A nanobody against a streptococcal tail assembly chaperone

The surface that the nanobody covered was made of helices, strands and the loops between them, on a tail assembly chaperone from Streptococcus. Every structure and binding effect described here was computed, and nothing was measured.

Target: MQLTINDKTYEVRFGVKFVRAMDEKYRLNSNGVEFGAGLEATAGFLLNQKITTLADYLYYGTITEKPRPSQNDIDDYLDTVEDIEAVFNEVVAELEASNASKLYIAKAKKEILANQA

Starting nanobody: EVQLVESGGGLVQPGGSLRLSCAASGRTDNIFIMGWFRQAPGKGRELVASIGLLFGSTYYPDSVEGRFTISRDNAKRMVYLQMNSLRAEDTAVYYCAAFRFDPDGGVIEYWGQGTQVTVSS

Computed backbone of the complex, before any changes:
Amino acid sequence: MQLTINDKTYEVRFGVKFVRAMDEKYRLNSNGVEFGAGLEATAGFLLNQKITTLADYLYYGTITEKPRPSQNDIDDYLDTVEDIEAVFNEVVAELEASNASKLYIAKAKKEILANQA
Amino acid sequence: EVQLVESGGGLVQPGGSLRLSCAASGRTDNIFIMGWFRQAPGKGRELVASIGLLFGSTYYPDSVEGRFTISRDNAKRMVYLQMNSLRAEDTAVYYCAAFRFDPDGGVIEYWGQGTQVTVSS
């Protein structure tokens, strides 16, 4: 998946480096529980179309780029994009295609469907 | 908002067993881990078991390993703690807890009211 920001094109990749970066941001360390829970904690937010979660997925999905877009660049992109739902759908499709993330997203979809009954 | 209600505590002799239950209600979507904690009088609260809700991964501290088992039933929105070979030092108030991240990185914790477990001859 590609982003174009200020006439620069960035690759969005949901590989192991992305998963590791998400686990570092979403690290539970409370009351003796220590757990890096990036995709476990956030996949449901993404599937429920939480915009700040989309921003994180794009930001950490560009972690391998040089130069890399800033968080502000990602936020501004999302504020101005014509079809935000298409961006959500494309991110979900890329997560489903990646070995590092596809089991997480598949399980999260099942949990959401089970809880909506 | 998430509400957690524990049940199953009581008085038991050393070597006995109890099964605790935790019923979750409200908005339970995006909770990624649940656990059981205990607090004895005059002591801090400590983790005794946790379970990840996507893959069922469990964790136990050494003090309860092999004696306690956490399990869940997602359809019933229940988490259980089976406690076997109970000892006097297991006497405590047991709390169910659930954890969610705020998308901005904060941790949101939900706690039950607690259920008393007393192990006494």

Numbering ran sequentially along each chain, rather than by an antibody scheme. All replacements were in the binder, and each variant was made from, and compared with, the best design so far.

1. We began with D29L and N30Y in CDR1. The starting design had no reliable placement, so neither old residue had assignable contacts. Computed binding went up sharply, and both replacements stayed. L29 lay against target I112 and N115, while Y30 covered target G44 and F45 and hydrogen-bonded to N48. Larger, less polar side chains probably anchored the loop on these helices.

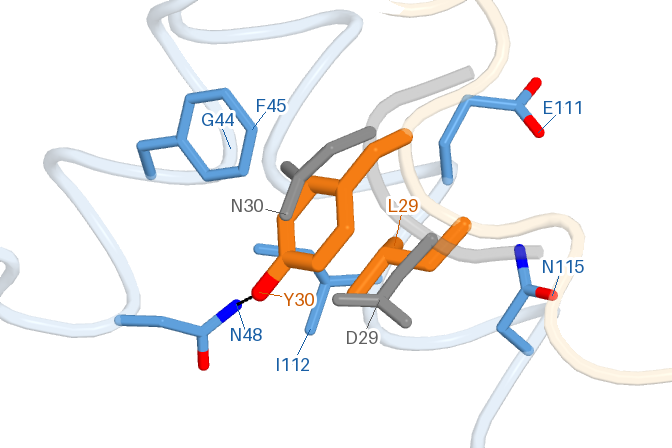
N30Y and D29L near target F45, N48, I112 and N115, with old side chains gray, new ones orange and target residues blue. Throughout, dashed lines are the polar contacts of just the one model drawn; the text goes by what most predictions agree on, which may be fewer bonds.

2. L54D and F55G in CDR2 came with F101Y in CDR3. L54 had touched target E40 and K107; F55, target L103, Y104 and K107; and F101, target Y26, R27, L28 and A41. The variant was predicted to bind far worse and had no dependable placement. Stripping two hydrophobic side chains from CDR2 was a plausible cause, though the tyrosine was not tested alone.

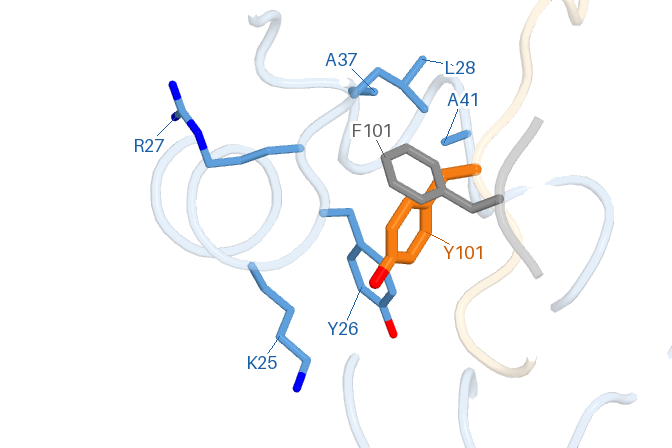
F101Y beside target Y26, R27, L28 and A41.

3. Next were F32L, D102S and V107I. F32 had rested against target L28, F35, A37 and A41, D102 had grazed target F45, and V107 had met target L28. The combination was computed to be unfavorable. S102 still grazed F45 and I107 added target S30, while L32 reached target E40 but lost L28. Leucine may have filled this hydrophobic patch less fully.

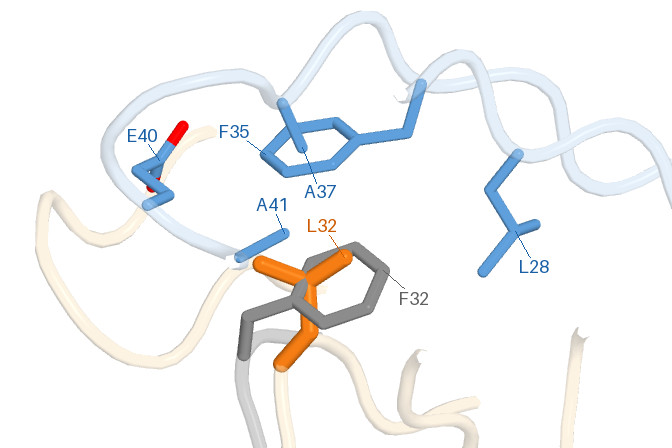
F32L among target L28, F35, A37, E40 and A41.

4. F101K, D102G and D104E all lay in CDR3, where F101 sat against target Y26, R27, L28 and A41, and the aspartates brushed target F45 and T52, respectively. Computed binding fell steeply, leaving no trustworthy complex. A charge in place of the well-packed ring was the likeliest culprit.

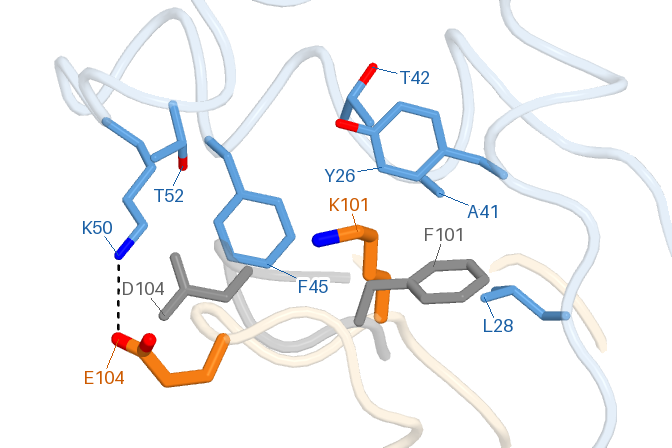
F101K and D104E near target Y26, A41, F45 and T52.

5. I33G was paired with G52R. I33 had touched target F35, and G52 had no lasting contact. This variant was predicted to bind far better and became the best design so far. R52 lay along target F35, hydrogen-bonded to the G36 backbone and formed a salt bridge with E40. G33 made no steady contact, but perhaps made room for the arginine. Binder P103 also gained a backbone hydrogen bond to target Y26, while binder E109 lost its bond to target N31.

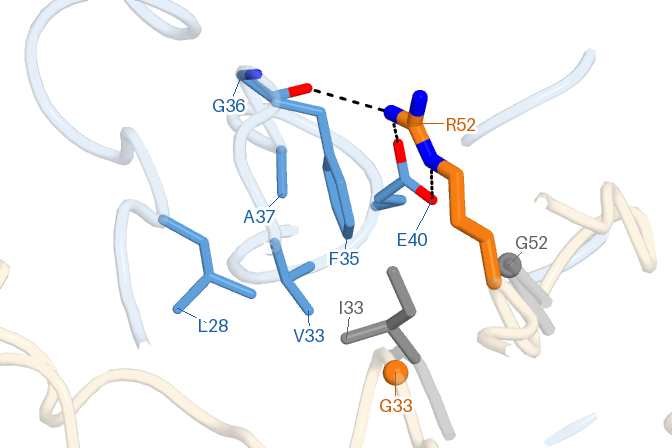
G52R and I33G near target F35, G36 and E40.

6. F55L and D102T altered the ring against target L103, Y104 and K107 and the aspartate skimming target Y26 and F45. Computed binding went down. T102 skimmed the same residues, but L55 no longer reached L103, suggesting that leucine was too small to span this helix face.

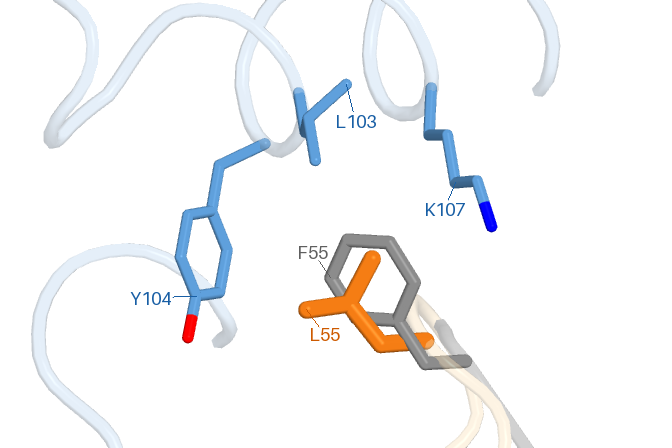
F55L against target L103, Y104 and K107.

7. Then came R52K, F99Y and G105L. R52 had engaged target F35, G36 and E40, F99 had met target L28, and G105 had brushed target K25 and Y26. Together they were computed to be highly unfavorable. K52 kept arginine's contacts, Y99 added target V33, and L105 held no steady contact. Despite gains elsewhere, binder F101 lost target R27 and L28, and binder P103 lost its bond to target Y26, so CDR3 may have shifted.

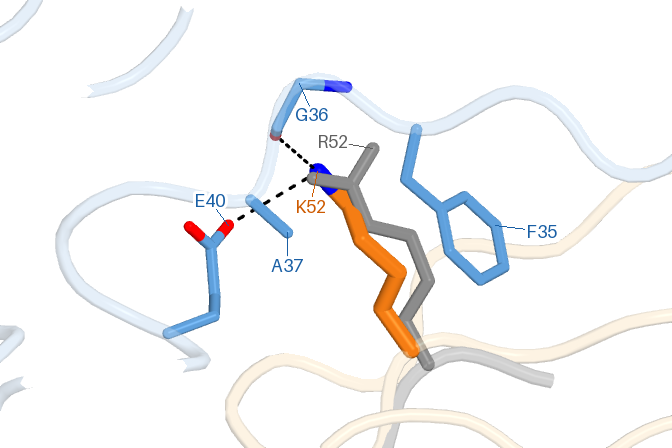
R52K beside target F35, G36 and E40.

8. D102A and E109Q removed two CDR3 charges. D102 had only grazed target Y26 and F45, whereas E109 hydrogen-bonded to target S30. The variant was predicted to bind much worse and could not be placed reliably. The bond to S30 may have needed a carboxylate, but these few contacts did not fully explain the drop.

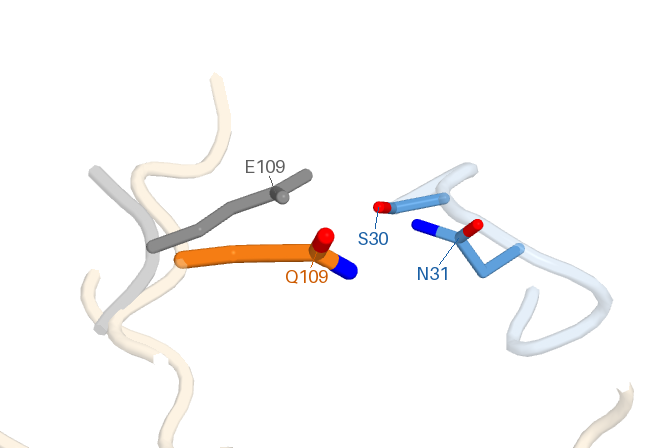
E109Q near target S30 and N31, with the variant overlaid on the earlier design's pose.

9. D102T returned, now with G106T and V107L. D102 had lightly touched target Y26 and F45, G106 had no regular partner, and V107 lay against target L28. Computed binding went up, and all three were carried forward. The new residues had the same partners as the old, and binder F101 actually lost target L28, so the contacts left the gain unexplained.

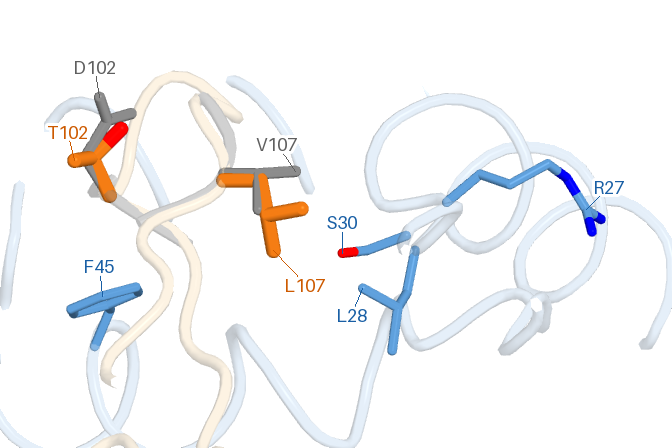
V107L and D102T near target L28 and F45.

10. F101E and G105R put charges where the ring met target Y26, R27 and A41 and the glycine skirted target K25 and Y26. The pair was computed to be strongly unfavorable, with no credible placement. Like lysine earlier, glutamate probably suited the partly buried position 101 poorly.

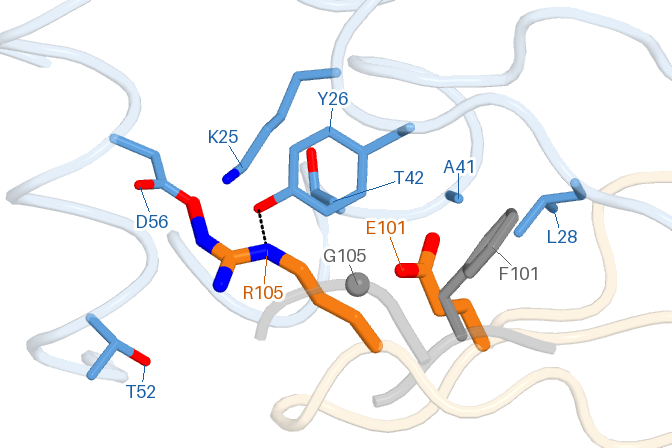
F101E and G105R near target K25, Y26, A41 and D56.

11. L54V and L107F changed two leucines, the first touching target E40, Y104 and K107, the second target L28. Computed binding dropped markedly. V54 lost E40, while F107 added target S30 and binder F101 regained target L28. Valine may have been too short, or phenylalanine too bulky.

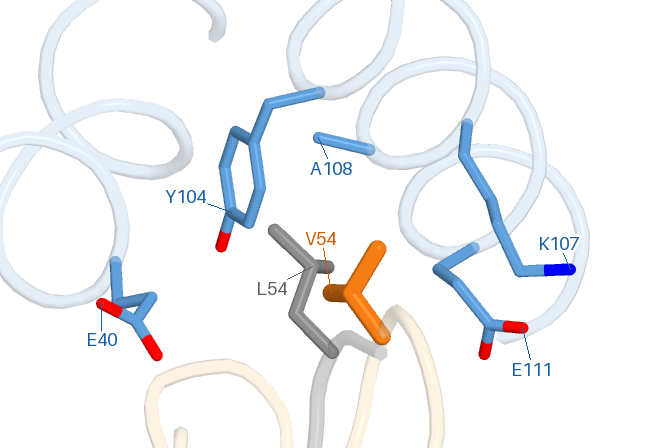
L54V near target E40, Y104 and K107.

12. R52D, F55L and T102D altered the arginine engaging target F35, G36 and E40, the ring against target L103, Y104 and K107, and the threonine grazing target Y26 and F45. The variant was predicted to bind far worse. D52 put a negative charge beside E40, probably turning attraction into repulsion. L55 again missed L103, while D102 kept the light contacts.

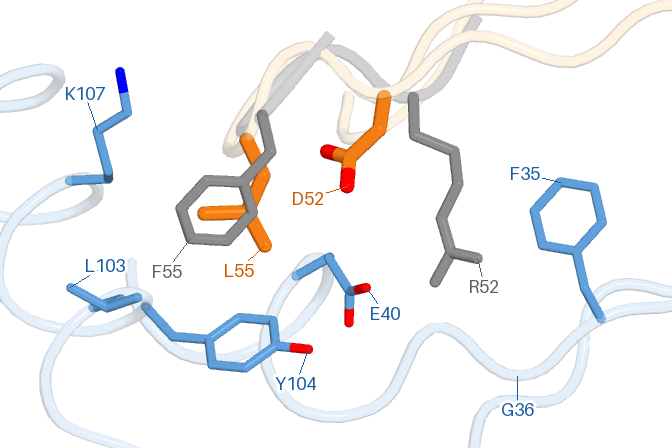
F55L and R52D near target F35, E40, L103 and Y104.

13. R52K was tried with F101R and D104Q. R52 had held target F35, G36 and E40, F101 had met target Y26, R27 and A41, and D104 had brushed target K25 and Y26. Computed binding went down a long way, and the placement became uncertain. A charge at 101 was again the main suspect, although it was not isolated.

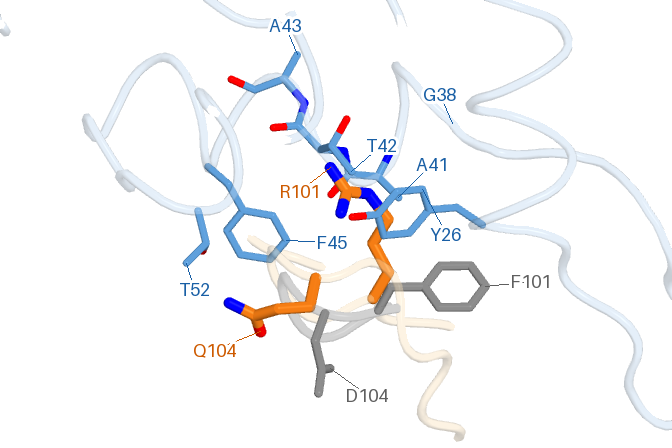
F101R and D104Q near target Y26, A41 and F45, with the variant overlaid on the earlier design's pose.

14. F32Y added a hydroxyl to the ring among target L28, F35, A37, E40 and A41, and G105K lengthened a residue skimming target K25 and Y26. These replacements were computed to be very unfavorable. K105 leaned on K25 and Y26 and formed a salt bridge with target D56, but Y32 lost L28 and E40, and binder P103 lost its bond to target Y26. The new bridge apparently could not offset the disturbed fit.

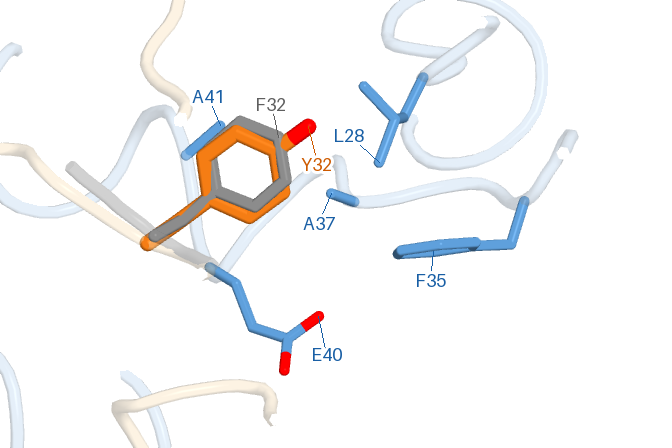
F32Y among target L28, F35, A37, E40 and A41.

15. T28D and R52A replaced a threonine grazing target N115 and the arginine against target F35, G36 and E40. The variant was predicted to bind worse. Neither new residue held a contact. Binder R27 gained a hydrogen bond to the target N115 backbone, and binder L29 lost target I112. Removing the arginine's interactions probably accounted for much of the decline.

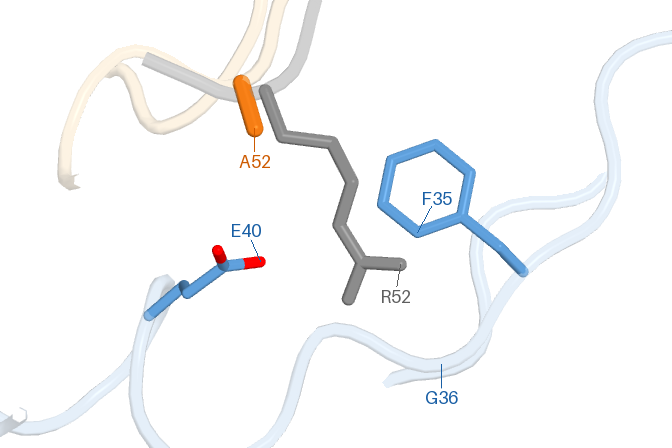
R52A near target F35, G36 and E40.

16. T102I and E109L made two positions hydrophobic. T102 had brushed target Y26 and F45, and E109 had hydrogen-bonded to target S30. Computed binding fell substantially. I102 kept its light contacts, but L109 had no steady partner. Binder F37 and W111 lost target N31 and binder F32 lost target L28, despite new framework contacts elsewhere. Losing the S30 bond may have loosened this edge.

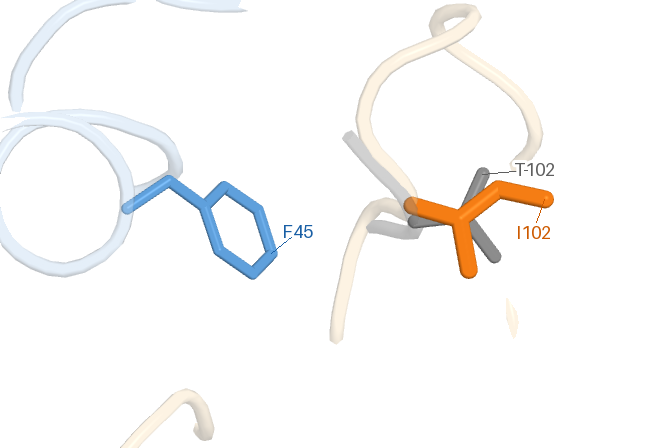
T102I beside target F45.

The best design overall was variant 9, carrying D29L, N30Y, I33G, G52R, D102T, G106T and V107L. It was predicted to bind far better than the start, with a confidently modelled interface.

Final nanobody: EVQLVESGGGLVQPGGSLRLSCAASGRTLYIFGMGWFRQAPGKGRELVASIRLLFGSTYYPDSVEGRFTISRDNAKRMVYLQMNSLRAEDTAVYYCAAFRFTPDGTLIEYWGQGTQVTVSS

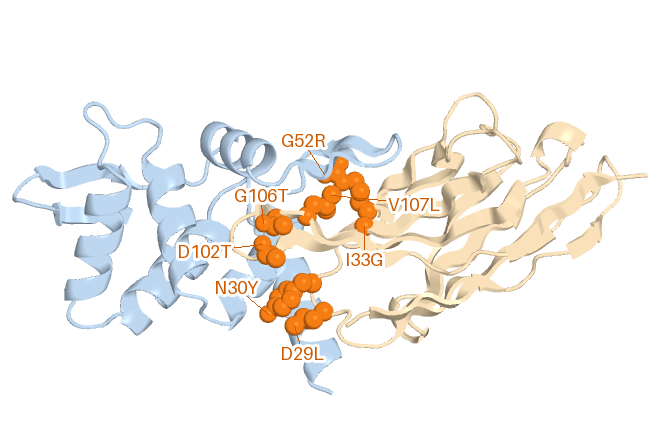
The final complex, with the target pale blue, the binder pale orange and side chains that differ from the start as orange spheres.

The predictions favored broad hydrophobic cover of this target, with a few well-placed polar bonds. On the helices, that meant binder L29 against target I112, binder Y30 at target F45 and N48, and binder L54 and F55 along target Y104 and K107. Phenylalanine was preferred at binder positions 32 and 101, around target A41, with binder F32, F99 and L107 covering target L28. The favored polar partners were binder R52 for target G36 and E40, binder E109 for target S30, and the binder P103 backbone for target Y26.

The predictions argued against charges at binder position 101, an acid at 52, smaller side chains at 32, 54 or 55, a hydroxyl on the ring at 32, bulk at 105 and loss of the carboxylate at 109. Because replacements always came in groups, these preferences remained inferences about individual positions.